# Side-chain swaps in an antibody Fv against NolR

The target was the nodulation protein NolR from the Rhizobium/Agrobacterium group.

Target sequence: MRIDTDFQEEARLLTLLANEKRLLIASLLLDNELNVGELAKRVGLSQSALSQHLARLREGNIVTTRRDAQTIYYSTMHYGVRKILSTLEEITDRSTKGLKAAS

Starting Fv, numbered sequentially along each chain: VH: EVQLVQSGAEVKKPGSSVKVSCKASGYTFRKYIMHWVRQAPGQGLEWIGEIISVNDVTKYNQKFKDRATLTVDKSTSTAYMELSSLRSEDTAVYYCARKSLFSAEGMRYVWGQGTLVTVSS VL: DIQMTQSPSSVSASVGDRVTITCKASQSIYVSLAWYQQKPGKSPKLLIYKRGNLASGVPSRFSDSGSGTDFTLTISSLQPEDFATYFCQQYFTLPWTFGGGTKVEIK

This is the structural model for those sequences.
């Protein structure tokens, strides 16, 4: 039975984002370019743990890098990441709006 | 949709401190970035710092790092900017600007109305 | 820190004129530049970011161009409501830094 390859790309993208730390990493990189040290601090990871998450995101083409002397900066302009994060916000916002405070 | 309401104008003496509040007037996401920016009369904008709500990590403009303190009270959804050792040069309108961490609209920060802080003897 | 140099500091123009404002970054910021409009007593209003992304409700007479270090905001046909001060901002890296502003005066 053939597997439809159209679903493989969707599943891969969702798998890359199915992690609390990678969601935070992607969110921080949407607005700013950050070096590894700053990103590790903001995410609350050791640099080695951060590097593992960044390797997955690089392999998935979620993030890009730029070198300036001895420093590597990360950023993302990935359209799918933007759309998924926007959808997650809408789902959270809609759920909260439906729980209006009793008054 | 979300509106940020800042505390009222303040008149302060040199050497004192000011604490400006910034509160969402409706629903707000608990996962956000809050930036603080100021504008001296007739001048451009100057970034003070940011705070990330999920882990309370702050980053400050080097100019302010010894005098500015950014905090968030998660129970009231209120952010605070405190500036100590005030000088006349700190007279400015102080703005908060906020974006949900998951917002796809990159630079679409919601801005507060501004808080005038006047430092005079 | 990335310095943003904005010019001109002011411009006097008539309704219908084409107005061009430039910003230059001290190092490459790729496409990570935003343009704001600010009227007296009001907070900044986002016009355009990330080259060509108009904010909601911004008229199409506003456009931008550039990447790297040299950026331009263009108002193709100045309207009376466009009397304001305009700022560029880089958001490529922290700290955020802003251009010094351009005051656009009608006539």

All structures and binding outcomes here were predicted, not measured.

## Round 1: VH V54F

Phenylalanine replaced VH Val54, a CDR-H2 residue with no consistent target contact. The sequence containing V54F was predicted to bind more loosely and was dropped. It could not be placed reliably on NolR, so its contacts offered no explanation.

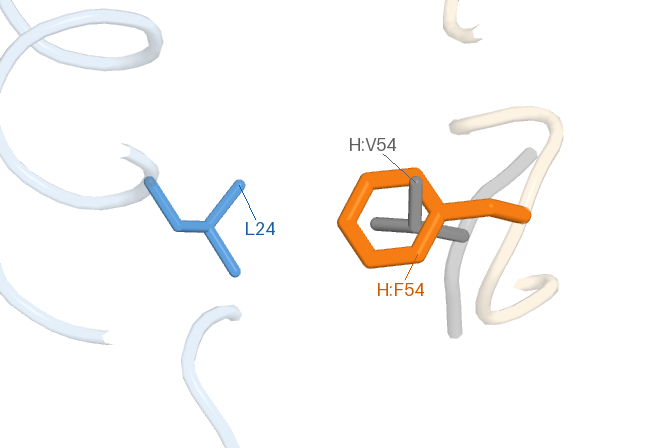
VH V54F overlaid on the template's pose, with the old side chain gray, the new one orange and target Leu24 blue. Here and below, any dashes link polar atoms that lie close in one sampled model; some don't hold up in repeat predictions, and the text doesn't count them.

## Round 2: VL S32I

VL Ser32 in CDR-L1, also without a lasting contact, became isoleucine. S32I likely made the Fv neither tighter nor looser than the template, which stayed unchanged. Isoleucine found no partner either, and a new contact between VH Tyr27 and target Lys97 brought no evident benefit.

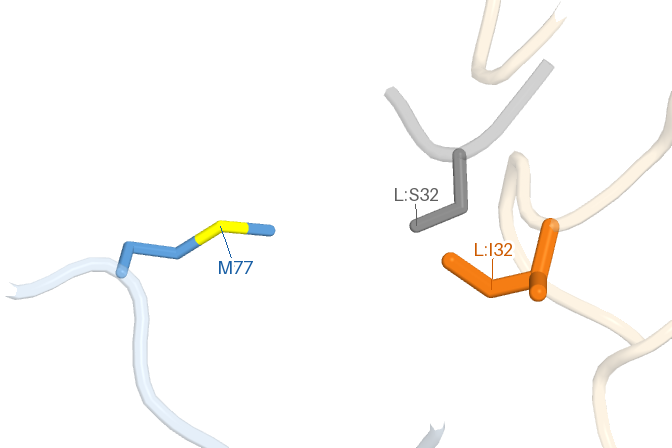
VL S32I, shown with target Met77.

## Round 3: VH G106N

Asparagine replaced VH Gly106 in CDR-H3, which had only grazed target Asp31 and Arg82. The variant's predicted engagement remained steady, and glycine was retained. Asn106 rested against Asp31 and hydrogen-bonded to the target backbone at Leu30 and Asp31. Those bonds may only have repaid the cost of stripping water from the amide.

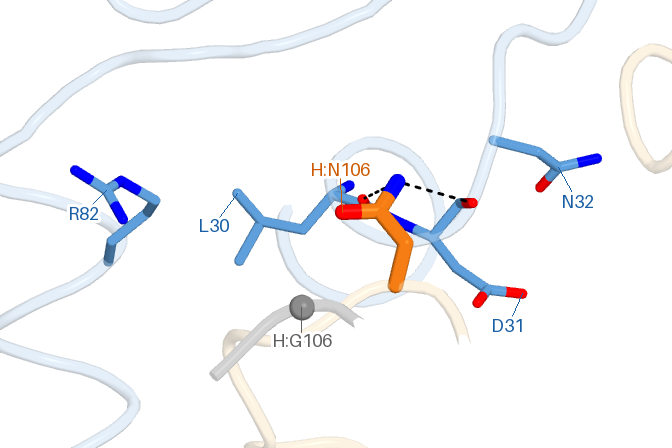
VH G106N with target Leu30, Asp31, Asn32 and Arg82.

## Round 4: VH N55Y

VH Asn55 in CDR-H2, which hydrogen-bonded to the backbone of target Arg42, became tyrosine. N55Y hindered predicted binding and was not kept. No dependable pose emerged, but a long aromatic side chain probably could not reproduce the short amide's bond.

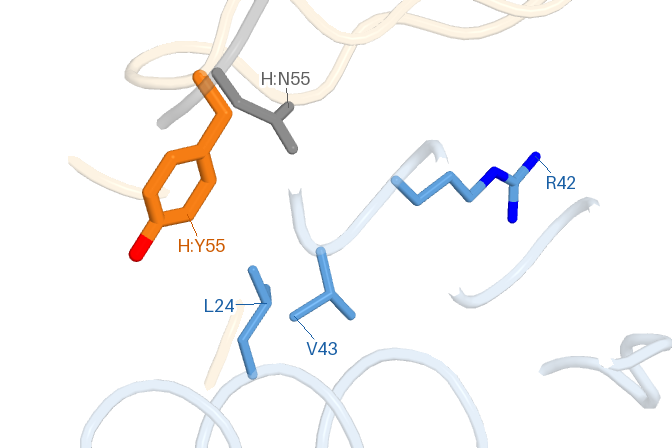
VH N55Y overlaid on the template's pose, with target Leu24, Arg42 and Val43.

## Round 5: VL Y30N

VL Tyr30 in CDR-L1, which had no stable contact with NolR, became asparagine. The sequence containing Y30N was predicted to bind more tightly and became the template. Asn30 made no stable contact in this model either, leaving the gain unexplained.

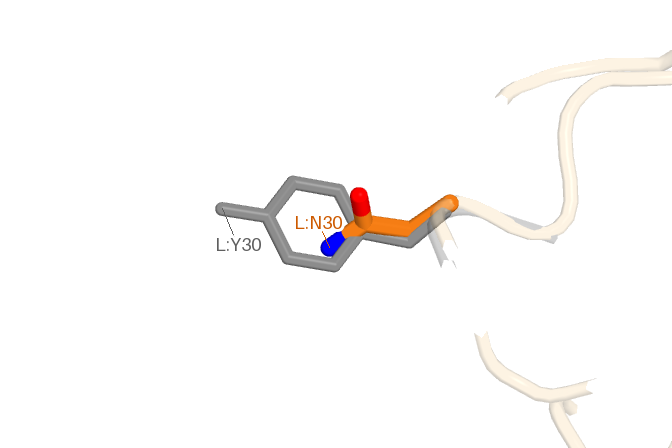
VL Y30N with the earlier binder overlaid on the new pose and no target residue near enough to draw.

## Round 6: VH F102Y

Tyrosine replaced VH Phe102 in CDR-H3, which lay against target Leu23, Leu85, Leu88 and Glu89. F102Y likely made the Fv a tighter binder and was carried forward.

The ring left Leu23 but stayed on the helix bearing Leu85, Leu88 and Glu89. Its hydroxyl may suit a patch where hydrophobic and polar surfaces meet. VL Lys50 also no longer sat close to target Arg82, possibly easing charge repulsion.

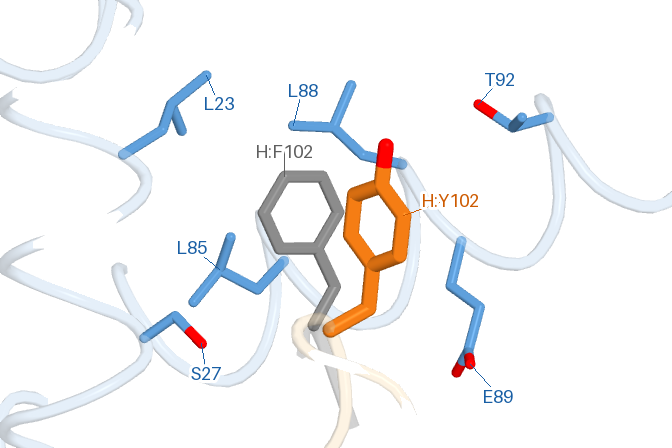
VH F102Y with target Leu23, Ser27, Leu85, Leu88, Glu89 and Thr92.

## Round 7: VH S100H

VH Ser100 in CDR-H3, a hydrogen-bond partner of target Glu89, became histidine. The variant's engagement with NolR likely faded, so serine stayed. Histidine leaned on Glu89 without the bond, suggesting that a small hydroxyl met this carboxylate better than a ring could.

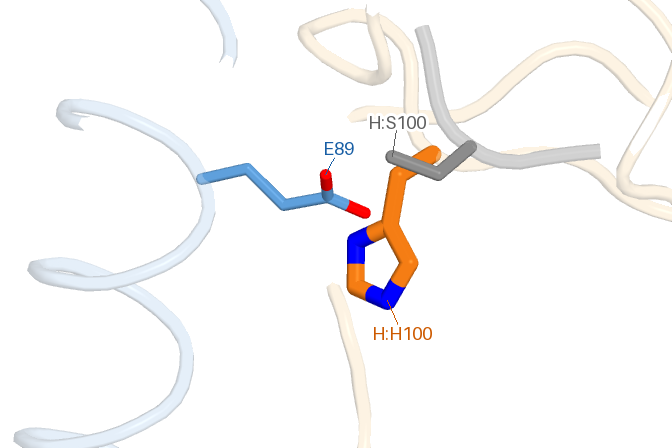
VH S100H beside target Glu89.

## Round 8: VH N55W

Tryptophan replaced VH Asn55, which in this template hydrogen-bonded to the backbone of both target Arg42 and Val43. N55W severely hindered predicted binding and was discarded. As with tyrosine, the pose was uncertain. Losing the amide's bonds was a plausible cause, perhaps compounded by the bulk of the indole.

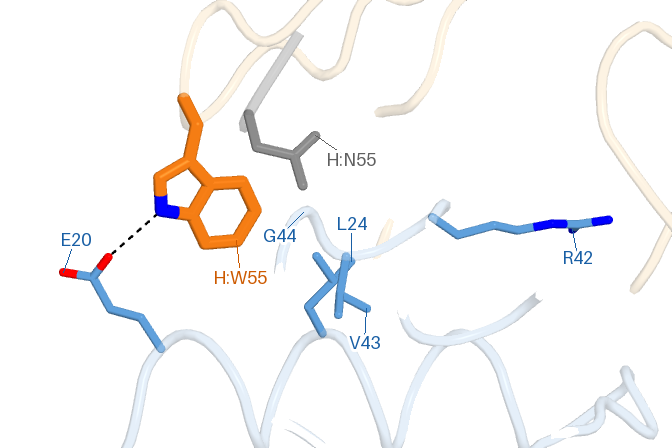
VH N55W with target Glu20, Leu24, Arg42, Val43 and Gly44.

## Round 9: VL F92V

VL Phe92 in CDR-L3, which rested on target Glu33 and Tyr73, became valine. The sequence containing F92V was predicted to bind about as tightly as before and was not adopted. Valine only brushed target Asn32 and Glu33. The ring thus seemed dispensable, its contacts perhaps offset by the cost of accommodating it.

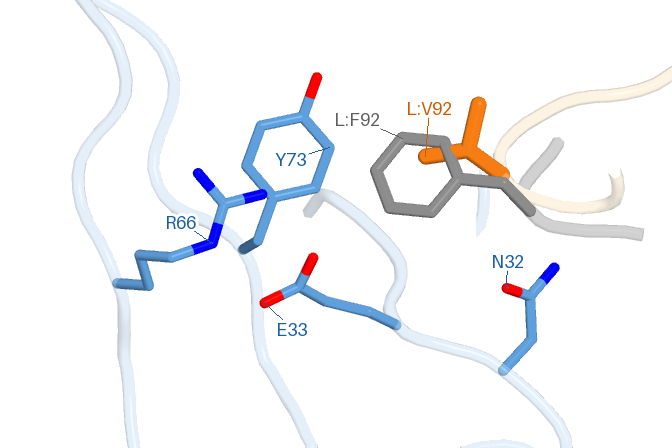
VL F92V with target Asn32, Glu33, Arg66 and Tyr73.

## Round 10: VH I52F

Phenylalanine replaced VH Ile52 in CDR-H2, which sat against target Leu28 and Arg42. I52F likely made the Fv a looser binder, and the template stood.

The ring met target Leu24 instead, and the pose shifted. VH Val54 lost its contact with Leu24, and VH Asn55 its bond to the target's Val43 backbone. A new salt bridge from VH Arg30 to target Asp93 did not compensate, nor did separating VH Lys59 from target Lys41. The ring was probably too large for isoleucine's niche.

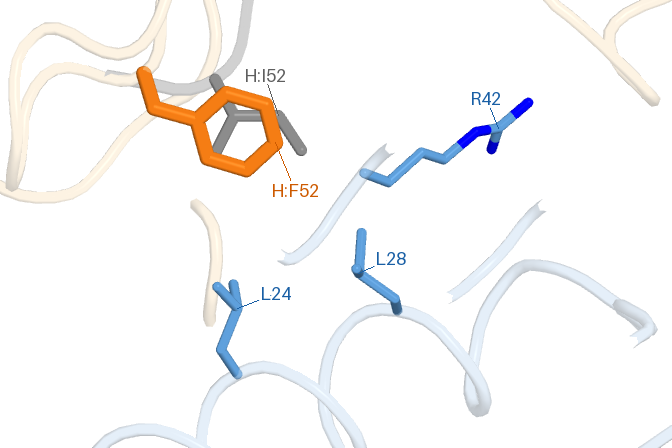
VH I52F with target Leu24, Leu28 and Arg42.

## Round 11: VH E50L

VH Glu50 in CDR-H2, which formed a salt bridge with target Arg42, became leucine. Predicted engagement weakened, and glutamate was kept. Leucine hardly reached Arg42, and VH Phe29 lost contact with target Asp93. The likeliest cause was the missing charge pair, which a hydrocarbon side chain cannot replace.

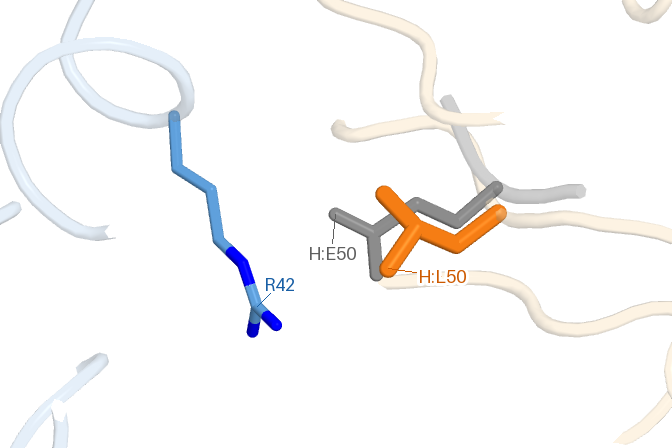
VH E50L beside target Arg42.

## Round 12: VH F29S

Serine replaced VH Phe29 in CDR-H1, which pressed against target Glu89 and Asp93. F29S greatly helped predicted binding and entered the template.

Serine only skimmed Glu89, while VH Tyr27 settled against Asp93 and VL Asn30 gained a hydrogen bond to target Glu33. A large hydrophobic ring was probably a poor neighbor for two carboxylates, and removing it may have let both chains seat better.

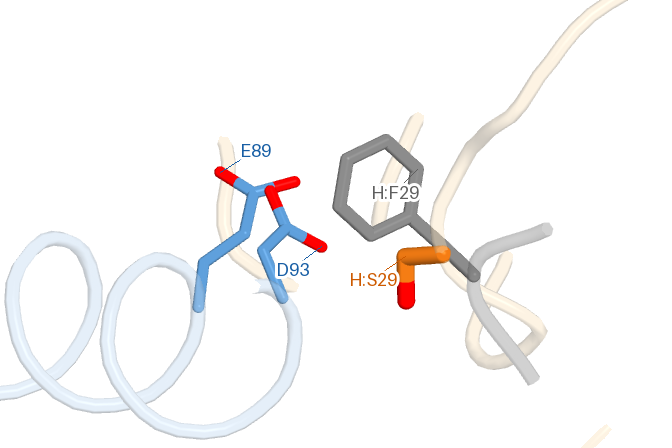
VH F29S with target Glu89 and Asp93.

## Round 13: VL F92L

VL Phe92, still lying on target Glu33 and Tyr73, became leucine. The sequence containing F92L was predicted to bind more tightly and became the template.

Unlike valine, leucine preserved both contacts. VH Leu101 gained packing against target Ser27, and both VL Tyr49 and the VH Gly106 backbone hydrogen-bonded to target Asp31, although VH Asn55 lost its bond to target Val43. Leucine may have offered enough reach without the ring's bulk, though valine had been tested on an earlier template.

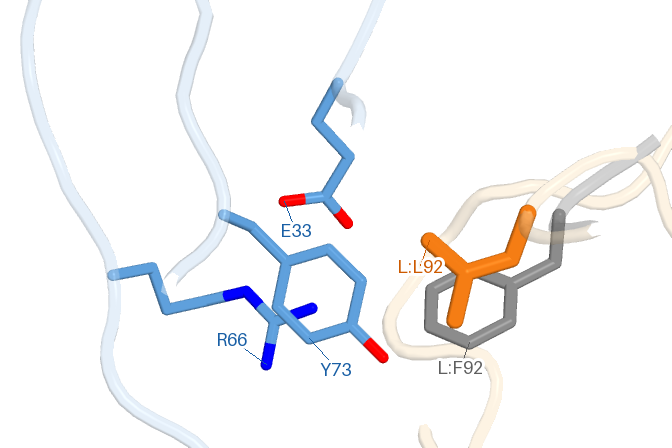
VL F92L with target Glu33, Arg66 and Tyr73.

## Round 14: VH T28Y

Tyrosine replaced VH Thr28, a CDR-H1 residue with no persistent target contact. T28Y likely left the Fv neither tighter nor looser and was not retained. Neighboring VH Tyr27 picked up target Leu99, but Tyr28 itself found no partner, which may explain the neutral result.

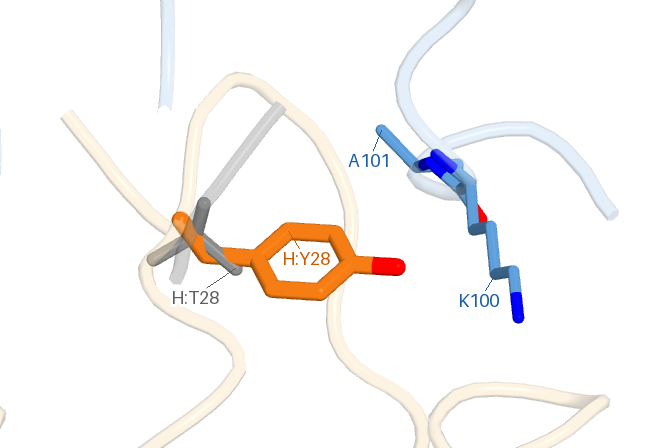
VH T28Y with target Lys100 and Ala101.

## Round 15: VH N55S

VH Asn55, still bonded to the backbone of target Arg42, became serine. For this Fv, N55S sharply hindered predicted binding, and asparagine stayed.

Serine made only glancing contact with target Arg42 and Val43. VH Leu101 lost its packing against target Ser27 and VH Gly106 its bond to target Asp31, though the VH Ala104 backbone gained a bond to target Arg82. Serine was probably too short to replace the amide, so avoiding bulk was not enough here.

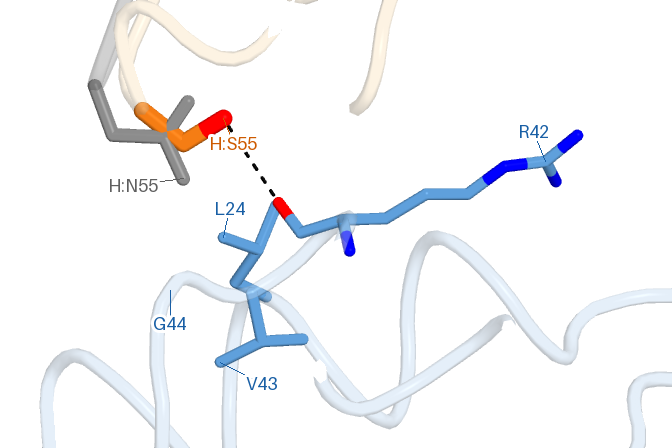
VH N55S with target Leu24, Arg42, Val43 and Gly44.

## The resulting design and what the predictions favored

The best design came from round 13 and carried VH F29S + VH F102Y + VL Y30N + VL F92L. It was predicted to bind far better than the starting Fv, with a confidently modelled interface.

Final sequence: VH: EVQLVQSGAEVKKPGSSVKVSCKASGYTSRKYIMHWVRQAPGQGLEWIGEIISVNDVTKYNQKFKDRATLTVDKSTSTAYMELSSLRSEDTAVYYCARKSLYSAEGMRYVWGQGTLVTVSS VL: DIQMTQSPSSVSASVGDRVTITCKASQSINVSLAWYQQKPGKSPKLLIYKRGNLASGVPSRFSDSGSGTDFTLTISSLQPEDFATYFCQQYLTLPWTFGGGTKVEIK

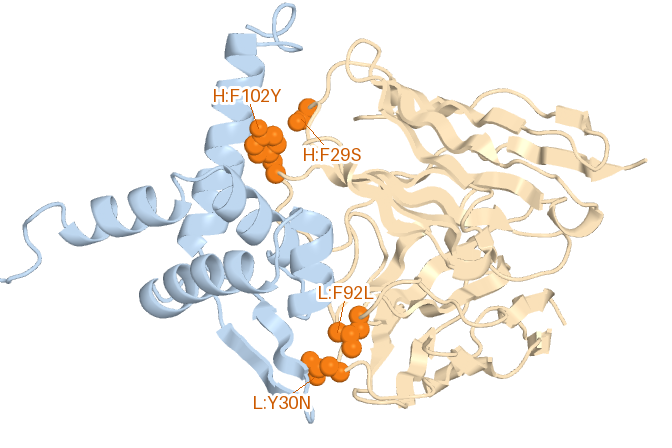
The final complex, with NolR pale blue, the Fv pale orange and the side chains changed from the start as orange spheres.

The predictions favored a close fit around target Arg42: an acid at VH 50 for its charge, asparagine at VH 55 for its backbone, and an aliphatic side chain at VH 52. VH Val57 and VL Leu94 also touched this arginine but were never varied.

In CDR-H3, they favored tyrosine at VH 102 against target Leu85, Leu88 and Glu89, and serine over histidine at VH 100. VH Leu101, also never varied, covered target Leu24 and Ser27. Beside the acidic Glu89 and Asp93, a small polar residue at VH 29 fared much better than phenylalanine.

At target Glu33, the preferred partners were leucine at VL 92, which also reached target Tyr73, and asparagine at VL 30. Nearby target Asp31 was held by hydrogen bonds from VL Tyr49 and the VH Gly106 backbone, and by a salt bridge from VL Lys50.

The predictions argued against aromatic rings at VH 29, 52, 54 and 55, shortening VH Asn55, and removing the charge at VH 50. Larger side chains at VL 32, VH 28 and VH 106 brought no predicted gain, even when they added contacts.